Interviewer: The target is the molybdopterin-guanine dinucleotide biosynthesis protein A from Brevibacterium, and the binder is an antibody Fv.

Target sequence: MTLKAVILTGGRSRRFGGVHKPGVAVGGVSVLARAVSAVRALDPAAEVWVAGPLDGLDTAARPTVRPVVESPPFAGPLAGLAAAVAAMAPAQDSQPSTADARGSTVLVLAGDVPFLDPADLARLVDASARSDSPSGCTDASGRFQPLFAAWPEQQLRERLQDIGDVENKPVRLLWDGVEPVLAPVSPASTEDFDTPEDYRRITGSSSPSQS

Starting VH and VL, each numbered sequentially along its own chain: VH: DVQLQESGPSLVKPSQTLSLTCSVTGDNDEWMAWSWIRKFPGNRLEYMGFVLFNNFKAYNPSLKSRISITRDTSKNQYYLDLNSVTTEDTATYYCANGGLIYWGQGTLVTVSA VL: DIVLTQSPATLSVTPGNSVSLSCRASQSVGNNLHWYQQKSHESPRLLIKYASISLSGIPSRFSGSGSGTDFTLSINSVETEDFGMYFCQQSNALIATFGGGTKLEIK

A model of the two together, with the target as the first chain:
Amino acid sequence: MTLKAVILTGGRSRRFGGVHKPGVAVGGVSVLARAVSAVRALDPAAEVWVAGPLDGLDTAARPTVRPVVESPPFAGPLAGLAAAVAAMAPAQDSQPSTADARGSTVLVLAGDVPFLDPADLARLVDASARSDSPSGCTDASGRFQPLFAAWPEQQLRERLQDIGDVENKPVRLLWDGVEPVLAPVSPASTEDFDTPEDYRRITGSSSPSQS
Amino acid sequence: DVQLQESGPSLVKPSQTLSLTCSVTGDNDEWMAWSWIRKFPGNRLEYMGFVLFNNFKAYNPSLKSRISITRDTSKNQYYLDLNSVTTEDTATYYCANGGLIYWGQGTLVTVSA
Amino acid sequence: DIVLTQSPATLSVTPGNSVSLSCRASQSVGNNLHWYQQKSHESPRLLIKYASISLSGIPSRFSGSGSGTDFTLSINSVETEDFGMYFCQQSNALIATFGGGTKLEIK
Repeated sequence: MTLKAVILTGGRSRRFGGVHKPGVAVGGVSVLARAVSAVRALDPAAEVWVAGPLDGLDTAARPTVRPVVESPPFAGPLAGLAAAVAAMAPAQDSQPSTADARGSTVLVLAGDVPFLDPADLARLVDASARSDSPSGCTDASGRFQPLFAAWPEQQLRERLQDIGDVENKPVRLLWDGVEPVLAPVSPASTEDFDTPEDYRRITGSSSPSQS
Repeated sequence: DVQLQESGPSLVKPSQTLSLTCSVTGDNDEWMAWSWIRKFPGNRLEYMGFVLFNNFKAYNPSLKSRISITRDTSKNQYYLDLNSVTTEDTATYYCANGGLIYWGQGTLVTVSA
Repeated sequence: DIVLTQSPATLSVTPGNSVSLSCRASQSVGNNLHWYQQKSHESPRLLIKYASISLSGIPSRFSGSGSGTDFTLSINSVETEDFGMYFCQQSNALIATFGGGTKLEIK
């Protein structure tokens, strides 16, 4: 069984004080690098796609992930997700090496969550696998997290095909008509940083920096 | 900075449908789930159910055949319908956000002939 | 399906003394257990979320502890404004449940 992940780092709205949030260092390690590490803590063999800039990954880390670029650039997170899922498709002449191709699960992750907990990723993956359905969660206030979810790969591919044109389309389209299995998750995995106070709490600094 | 207000009848006859509205001001978060909770005489709280952003709904199994929760996003309003009420449905009804952090003031509904 | 049992049902206390309120879950809820205060004619007020995390503006005399199935709300040096009902609530299941409540009253 294969675990795959798409980490979405694109989009102009991910800036904070002129700084691209996935590239921000927290304790010397970028938010993006922490997200990759959380996925690999759950499954060291996980295939990780990054849709958008790789800022925050050093030279040793960049070959460990699979970069994708939405076409055209800045076409939004749904377009980035679609590009990543398209890149997962086997080559035209590929032969299946196992009989269980439907066992693949895709984590869909925002690139701006600094303290992503591998245990919460496991809960999403387990909920999706047990139900053979997309899994999701709400944050502590009850806000659904559209970019913190697990999907059976084939269902995600079919959903994106059903949507068709993903350029500059809202993430909401991914979830319209979808009944997610909700998993409980800790606050750490749903906490992004949007304010100077969040940034100071996370980094101990009054100014953002990039790694 | 979110404010919720329940509205609807204070008296309903047995066998009728109880219908309540929750009006939300101060925040228009498209992803927020919204909940209904009731408090019986004797201080017992019961979570009734919720509606997600995409109209996915989940209901307390004890109410599943009688309850409907709906939303009108354009009005920022959320609705509770409870069918075939009995005197056992007499309670104070609250709406709240999905995390049960922001609550309305509650509205007492009495079911009696 | 997850039953929360609160004890005692009523707790009489002289202001200035400290108390502990118990909530026991019929199955593990991890740390997905929250505490509310409700005074007469008011809506429930969230005090503690995730077993031990206080909300902003909650007096420091309130604290929570526990995990799994056994949880405690502690009130150090009870003040007259603290009298009322206290409820625990779990968010581990899709459908939340509440405990039966503990009435904190003046001795």

Designer: The structures and the binding outcomes here are all computed; no laboratory affinity measurement supports them.

Interviewer: The first mutation is VH K57A, in CDR-H2. What does K57 do beforehand?

Designer: It has no lasting contact with the target. With alanine there, computed binding goes up, so K57A joins the working design. A57 touches nothing either, but nearby VH L52 now also rests against the target's P180. Perhaps losing a long, charged side chain suits this mostly greasy patch, though the contacts don't prove it.

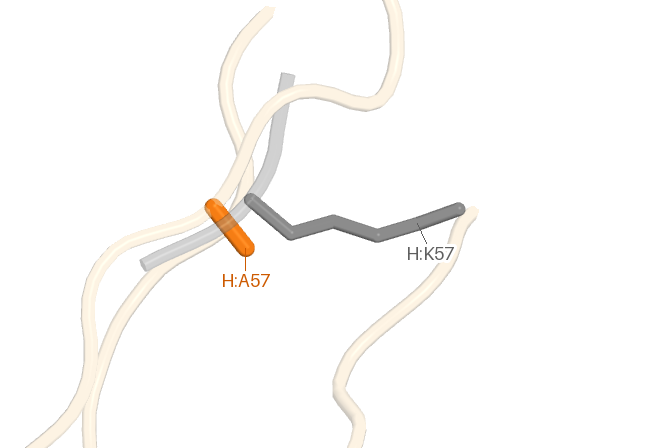
VH K57A, with the old side chain in gray and the new one in orange; no target residue is close enough to be drawn. Only one of the repeated predictions is pictured each time, with dashes for its possible hydrogen bonds; some don't hold up in repeat predictions, and the text doesn't count them.

Interviewer: Next is VL N32E, in CDR-L1. Is N32 in contact with anything?

Designer: Nothing steady. Computed binding stays level, and the working design keeps N32. E32 only grazes the target's V185, a greasy residue that offers an acid no charge partner, which may be why little changes.

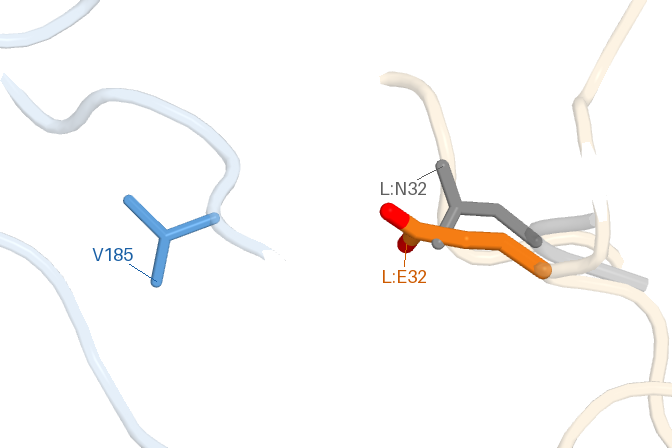
VL N32E, with the target's V185.

Interviewer: Then VH N97W, in CDR-H3. What is N97's role?

Designer: Its side chain hydrogen-bonds to the backbone of the target's S141. The tryptophan mutant is far less likely to bind, by the model, so N97 stays. The model finds no reliable placement for W97. A large aromatic ring is probably a poor stand-in for a compact, polar side chain here.

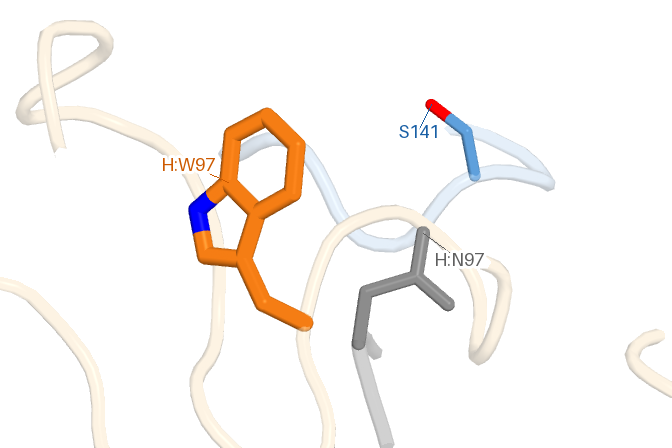
VH N97W, with the target's S141.

Interviewer: Now four at once: VH M32R + VH L52I + VH F56V + VL N31T. What do the old residues touch?

Designer: In CDR-H1, M32 lies against the target's S141, G142 and R143. In CDR-H2, L52 covers P180 and L182, while F56 sits on G177, V178 and E179. VL N31, in CDR-L1, has no steady contact.

The combination leaves computed binding about where it was, and the working design is unchanged. R32 gives up the greasy contact but hydrogen-bonds to S141. I52 reaches F144 and L182, V56 keeps only E179, and T31 touches nothing. The hydrogen bonds from N97 to S141 and from the backbone of VH F53 to R172 disappear, as does VH I101's contact with S141. VH E30, A33 and F53 pick up extra packing, so gains and losses may roughly cancel.

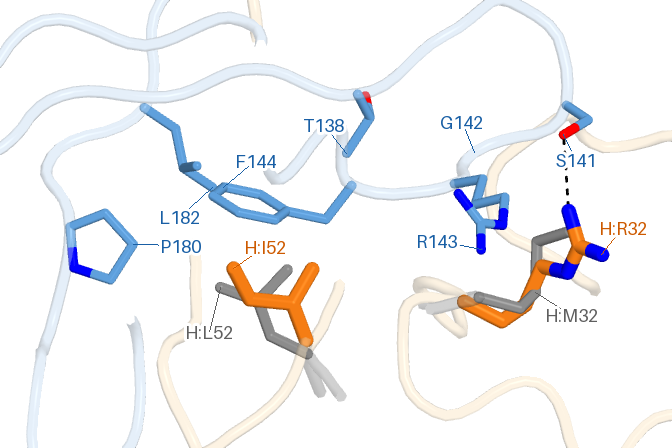
VH M32R and L52I, with the target's T138, S141, G142, R143, F144, P180 and L182.

Interviewer: The next mutant is VH F53N + VH F56K + VH G98S + VL Y50M. What is being replaced?

Designer: F53, in CDR-H2, lies on the target's F144 and W175, and its backbone hydrogen-bonds to R172. F56 covers G177, V178 and E179. G98, in CDR-H3, just brushes S141 and G142, and VL Y50, in CDR-L2, rests on A140 and P187.

Computed binding goes down sharply, and none of the four is kept. The model no longer places the new residues dependably. Swapping two aromatic rings for polar or charged side chains may remove too much greasy contact, but the mutations aren't separated.

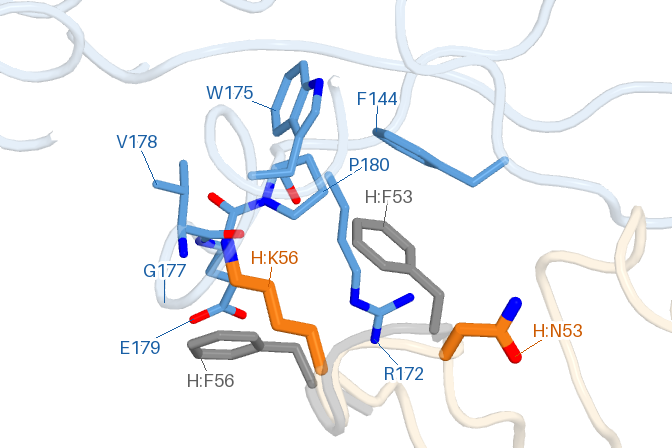
VH F53N and F56K, laid onto the earlier design's pose, with the target's F144, R172, W175, G177, V178, E179 and P180.

Interviewer: What about VH E30D + VH M32L + VH L52Y + VL Y50F?

Designer: E30, in CDR-H1, forms a salt bridge with the target's R172. M32 covers S141, G142 and R143, L52 sits on P180 and L182, and VL Y50 touches A140 and P187.

By the model, this mutant is much less likely to bind, so the working design stands. No trustworthy arrangement emerges for the new side chains. D30 keeps the negative charge but is shorter, so it may hold R172 less well; that is only one candidate among four.

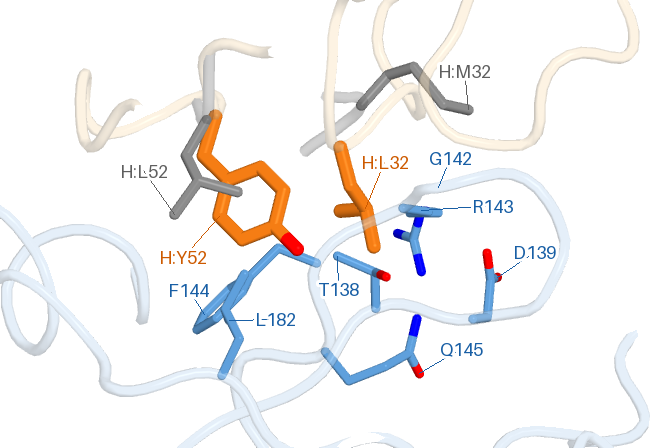
VH M32L and L52Y, laid onto the earlier design's pose, with the target's T138, D139, G142, R143, F144, Q145 and L182.

Interviewer: VH M32E comes alone. M32 still lies on the target's S141, G142 and R143?

Designer: Yes, and with glutamate there computed binding falls steeply. M32 remains. E32 hardly meets those three residues, and VH W31 loses its contact with R143. Despite the arginine nearby, the model shows no salt bridge, so the acid probably gives up greasy contact and gets nothing back. R32, in the earlier mixed mutant, at least gains a hydrogen bond to S141.

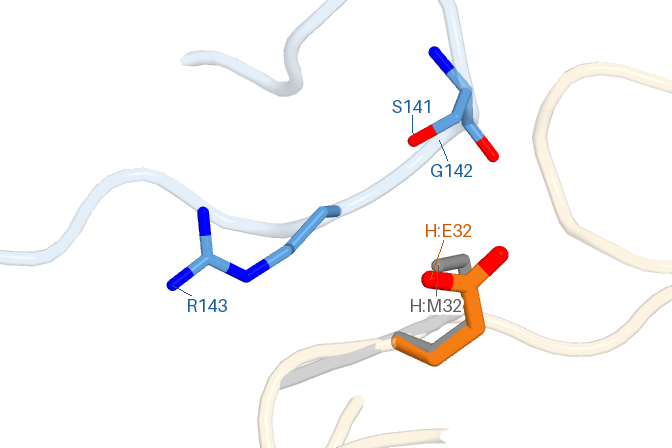
VH M32E, with the target's S141, G142 and R143.

Interviewer: And VH E30D + VH F50S + VH F53I + VH G99V?

Designer: E30 pairs with the target's R172. F50, in CDR-H2, presses on L182, and F53 covers F144 and W175, with its backbone bonded to R172. G99, in CDR-H3, shares a backbone-to-backbone hydrogen bond with S141.

The mutant is far less likely to bind, by the model, and is dropped. None of the new residues has a dependable position. F50S swaps a large greasy ring for a small polar group, a plausible weakness against L182, but the blame can't be divided.

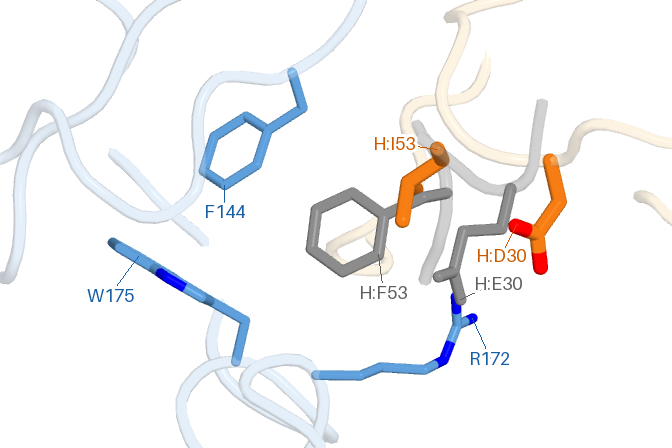
VH E30D and F53I, laid onto the earlier design's pose, with the target's F144, R172 and W175.

Interviewer: Next, VH M32F + VH A33S + VH F56V + VH G99A. What is there before?

Designer: M32 touches the target's S141, G142 and R143. A33, in CDR-H1, has a backbone-to-backbone hydrogen bond with G142. F56 covers G177, V178 and E179, and G99 bonds through its backbone to the backbone of S141.

Computed binding drops a long way, and the working design doesn't change. Yet many contacts survive: F32 still covers S141 and R143, V56 keeps E179, and S33 adds a side-chain hydrogen bond to G142's backbone. A99 touches S141 but loses the backbone bond, which may matter. The contacts don't fully explain so large a fall.

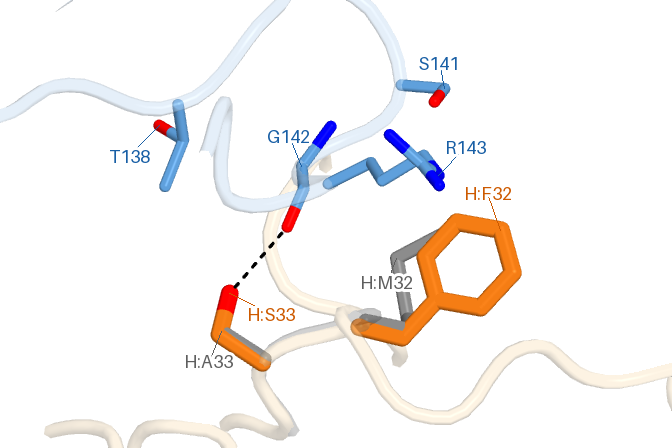
VH M32F and A33S, with the target's T138, S141, G142 and R143.

Interviewer: Then VH D29Y + VH L52R + VH F56W + VL Y50N.

Designer: D29, in CDR-H1, packs against the target's R143 and forms a salt bridge with it. L52 covers P180 and L182, F56 lies on G177, V178 and E179, and VL Y50 on A140 and P187.

This one is much less likely to bind, by the model, and the working design stays put. The replacements have no settled placement. A charged arginine facing P180 and L182 is one likely problem, though not an isolated one.

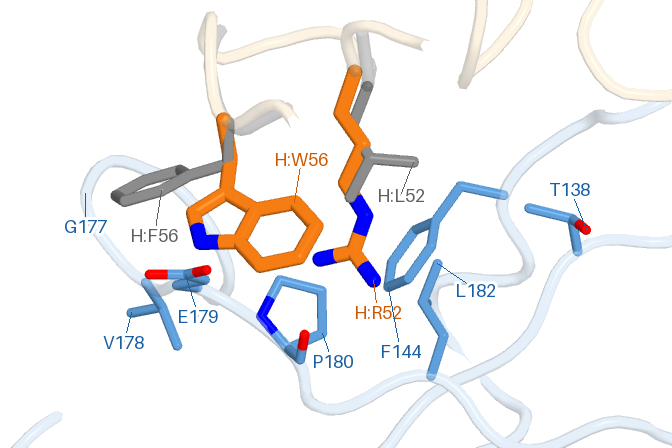
VH L52R and F56W, laid onto the earlier design's pose, with the target's T138, F144, G177, V178, E179, P180 and L182.

Interviewer: Now VH A33S + VH L52I + VH F56V + VH A58V. What do these positions do before the change?

Designer: A33 bonds backbone to backbone with the target's G142, L52 rests on P180 and L182, and F56 covers G177, V178 and E179. A58, in CDR-H2, makes no steady contact.

Computed binding goes up, and all four mutations enter the working design. S33 keeps the backbone bond and adds one from its side chain to G142's backbone. I52 now reaches F144 as well as P180 and L182, and V58 meets L182. V56 keeps only E179, and VH N54 loses its hydrogen bond to W175's backbone. VH F53 and VL L94 gain contact with R172 and P184. Extra greasy contact around L182 may help, but no single mutation can claim the gain.

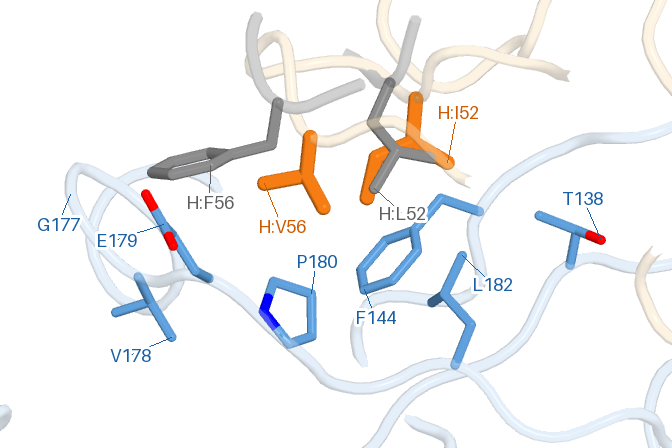
VH L52I and F56V, with the target's T138, F144, G177, V178, E179, P180 and L182.

Interviewer: On that new working design, VH F50H + VH I52V + VH F53Y + VH N97G.

Designer: F50 presses on the target's L182. I52 covers F144, P180 and L182, F53 lies on F144, R172 and W175, and N97 hydrogen-bonds to S141's backbone.

Computed binding goes down by a wide margin, so all four old residues stay. The model can't place the new ones with confidence. N97G removes the side chain that makes the S141 bond, a plausible contributor among several.

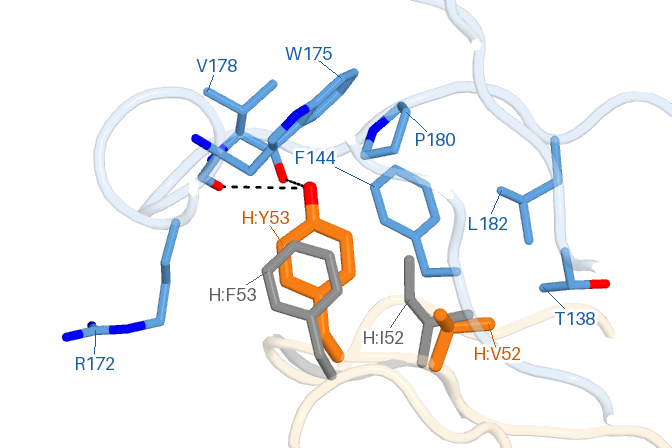
VH I52V and F53Y, with the target's T138, F144, R172, W175, V178, P180 and L182.

Interviewer: VH D29L is a single mutation. It takes away the salt bridge with the target's R143?

Designer: It does, along with D29's packing there. Even so, computed binding is essentially unchanged, and the working design keeps D29. L29 has no steady contact. VH W31, M32 and I52 each lose one, but the backbone of VH N28 now hydrogen-bonds to R143, while W31 reaches W175 and F53 reaches P180. Those new contacts may compensate for the lost charge pair.

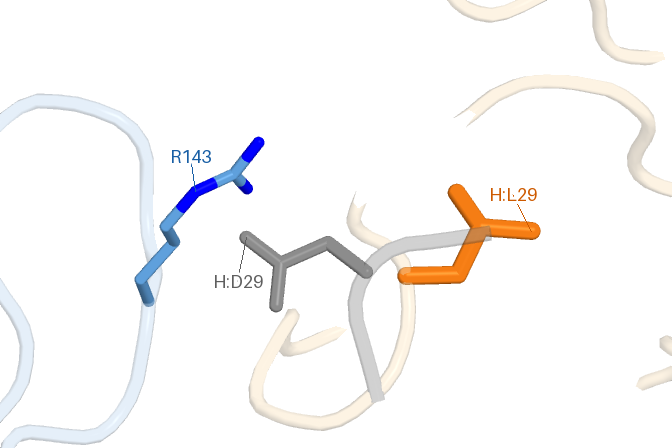
VH D29L, with the target's R143.

Interviewer: And VH N28S + VH M32R + VH I101E + VL N32E?

Designer: N28, in CDR-H1, has no steady contact. M32 lies on the target's S141, G142 and R143, I101 in CDR-H3 rests on S141, and VL N32 grazes P187.

The model sees no real difference in binding, and the working design is kept. R32 again hydrogen-bonds to S141, while S28 and E101 make no steady contact. VL E32 now lies against P187. N97's bond to S141 is lost, but VH E30 and W31 gain packing on R172 and W175, perhaps enough to offset it.

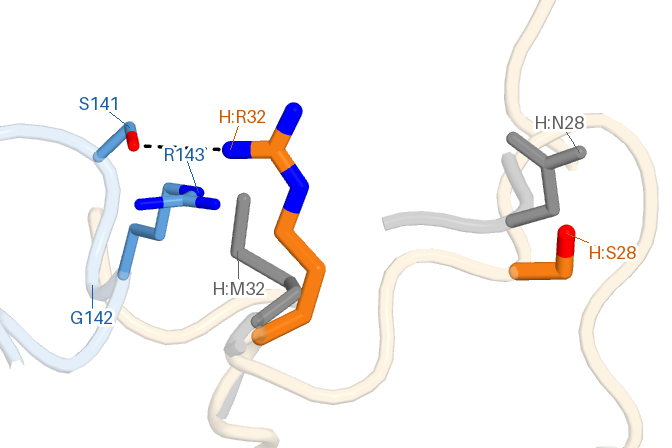
VH N28S and M32R, with the target's S141, G142 and R143.

Interviewer: Next, VH D29E + VH F53Y + VH V56N + VH G99M.

Designer: D29 has its salt bridge with the target's R143. F53 covers F144, R172 and W175, V56 touches E179, and G99 keeps its backbone bond with S141.

By the model, the mutant is far less likely to bind, and it is set aside. No new residue gets a convincing position. Methionine is much bulkier than glycine, so it may crowd the contact with S141, but the others could contribute.

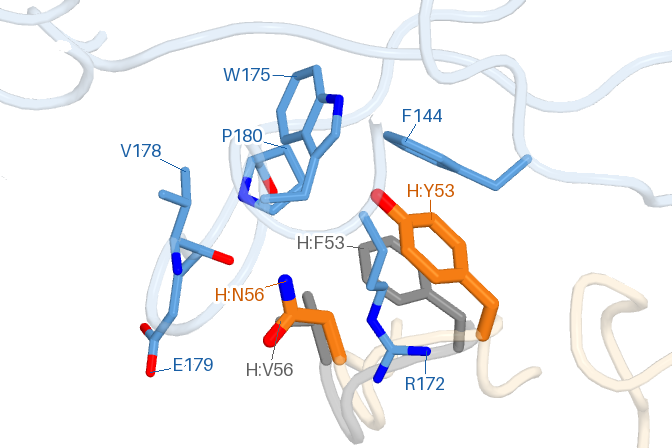
VH F53Y and V56N, laid onto the earlier design's pose, with the target's F144, R172, W175, V178, E179 and P180.

Interviewer: VH W31L, alone. W31 looks busy.

Designer: It lies on the target's R143, F144, P146 and R172, and bonds backbone to backbone with F144. With leucine, computed binding holds steady, and W31 stays in the working design. L31 keeps the backbone bond and its contacts with R143 and P146. VH N54 regains its hydrogen bond to W175's backbone. A smaller greasy side chain seems to be enough here.

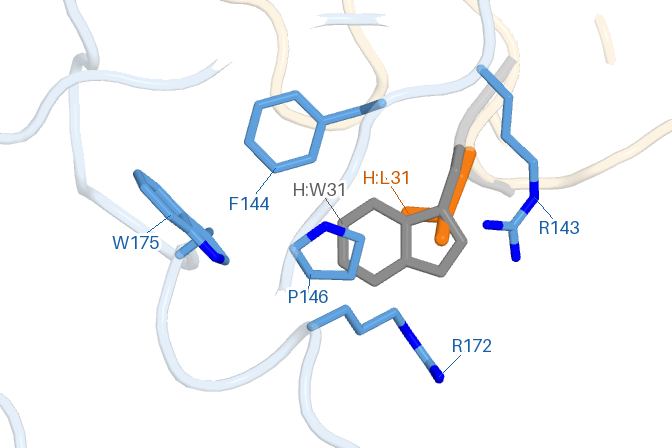
VH W31L, with the target's R143, F144, P146, R172 and W175.

Interviewer: And VH F50L + VH F53L + VH V58E + VH N97L?

Designer: F50 and V58 both rest on the target's L182, F53 on F144, R172 and W175, and N97 bonds to S141's backbone.

Computed binding falls heavily, and the working design is untouched. L50 scarcely meets L182, L53 keeps only F144, and L97 has no steady contact, though E58 still lies on L182. VH M32, I52 and VL L94 each lose a contact, while W31 and N54 gain one each to W175. Losing two aromatic rings probably costs more than those gains return.

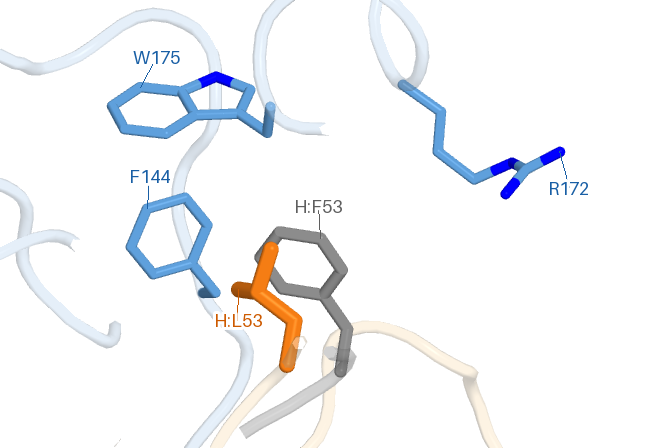
VH F53L, with the target's F144, R172 and W175.

Interviewer: So which design finishes ahead?

Designer: The one carrying VH K57A + A33S + L52I + F56V + A58V, with VL unchanged. Its predicted binding is far better than the start's.

Final VH and VL: VH: DVQLQESGPSLVKPSQTLSLTCSVTGDNDEWMSWSWIRKFPGNRLEYMGFVIFNNVAVYNPSLKSRISITRDTSKNQYYLDLNSVTTEDTATYYCANGGLIYWGQGTLVTVSA VL: DIVLTQSPATLSVTPGNSVSLSCRASQSVGNNLHWYQQKSHESPRLLIKYASISLSGIPSRFSGSGSGTDFTLSINSVETEDFGMYFCQQSNALIATFGGGTKLEIK

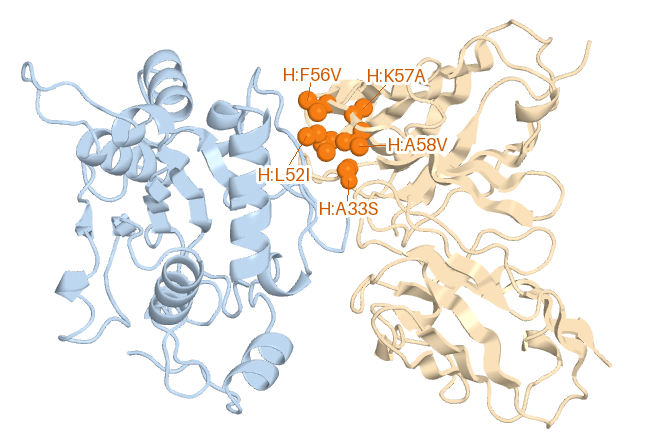
The whole final complex, with the target in pale blue, the binder in pale orange and the side chains that differ from the start as orange spheres.

Interviewer: What does this target want from a binder?

Designer: The predictions favor a greasy CDR-H2 against the target's F144, W175, P180 and L182. Keep phenylalanine at VH 50 and 53: every mutant that replaces either falls far, though always alongside other changes. Isoleucine at 52 and valine at 56 and 58 sit in the best design, but only as a group.

At S141 and G142, the predictions favor asparagine at VH 97. Tryptophan fails there alone, and glycine and leucine fail in company. The residue seems to matter more than its hydrogen bond, which disappears in two mutants that hold level. Glycine at 99 looks wise, since alanine, valine and methionine appear only in losing combinations. Serine at 33 can add a bond to G142.

At VH 32, avoid glutamate, which fails alone; methionine is the safe choice, and arginine is tolerated in two mixed mutants. Keep glutamate at VH 30 for R172 and tyrosine at VL 50 for A140 and P187, with less certainty, because their replacements are never tested alone.

VH 29 and 31 are more forgiving: leucine holds level at each, so a visible contact isn't always an essential one.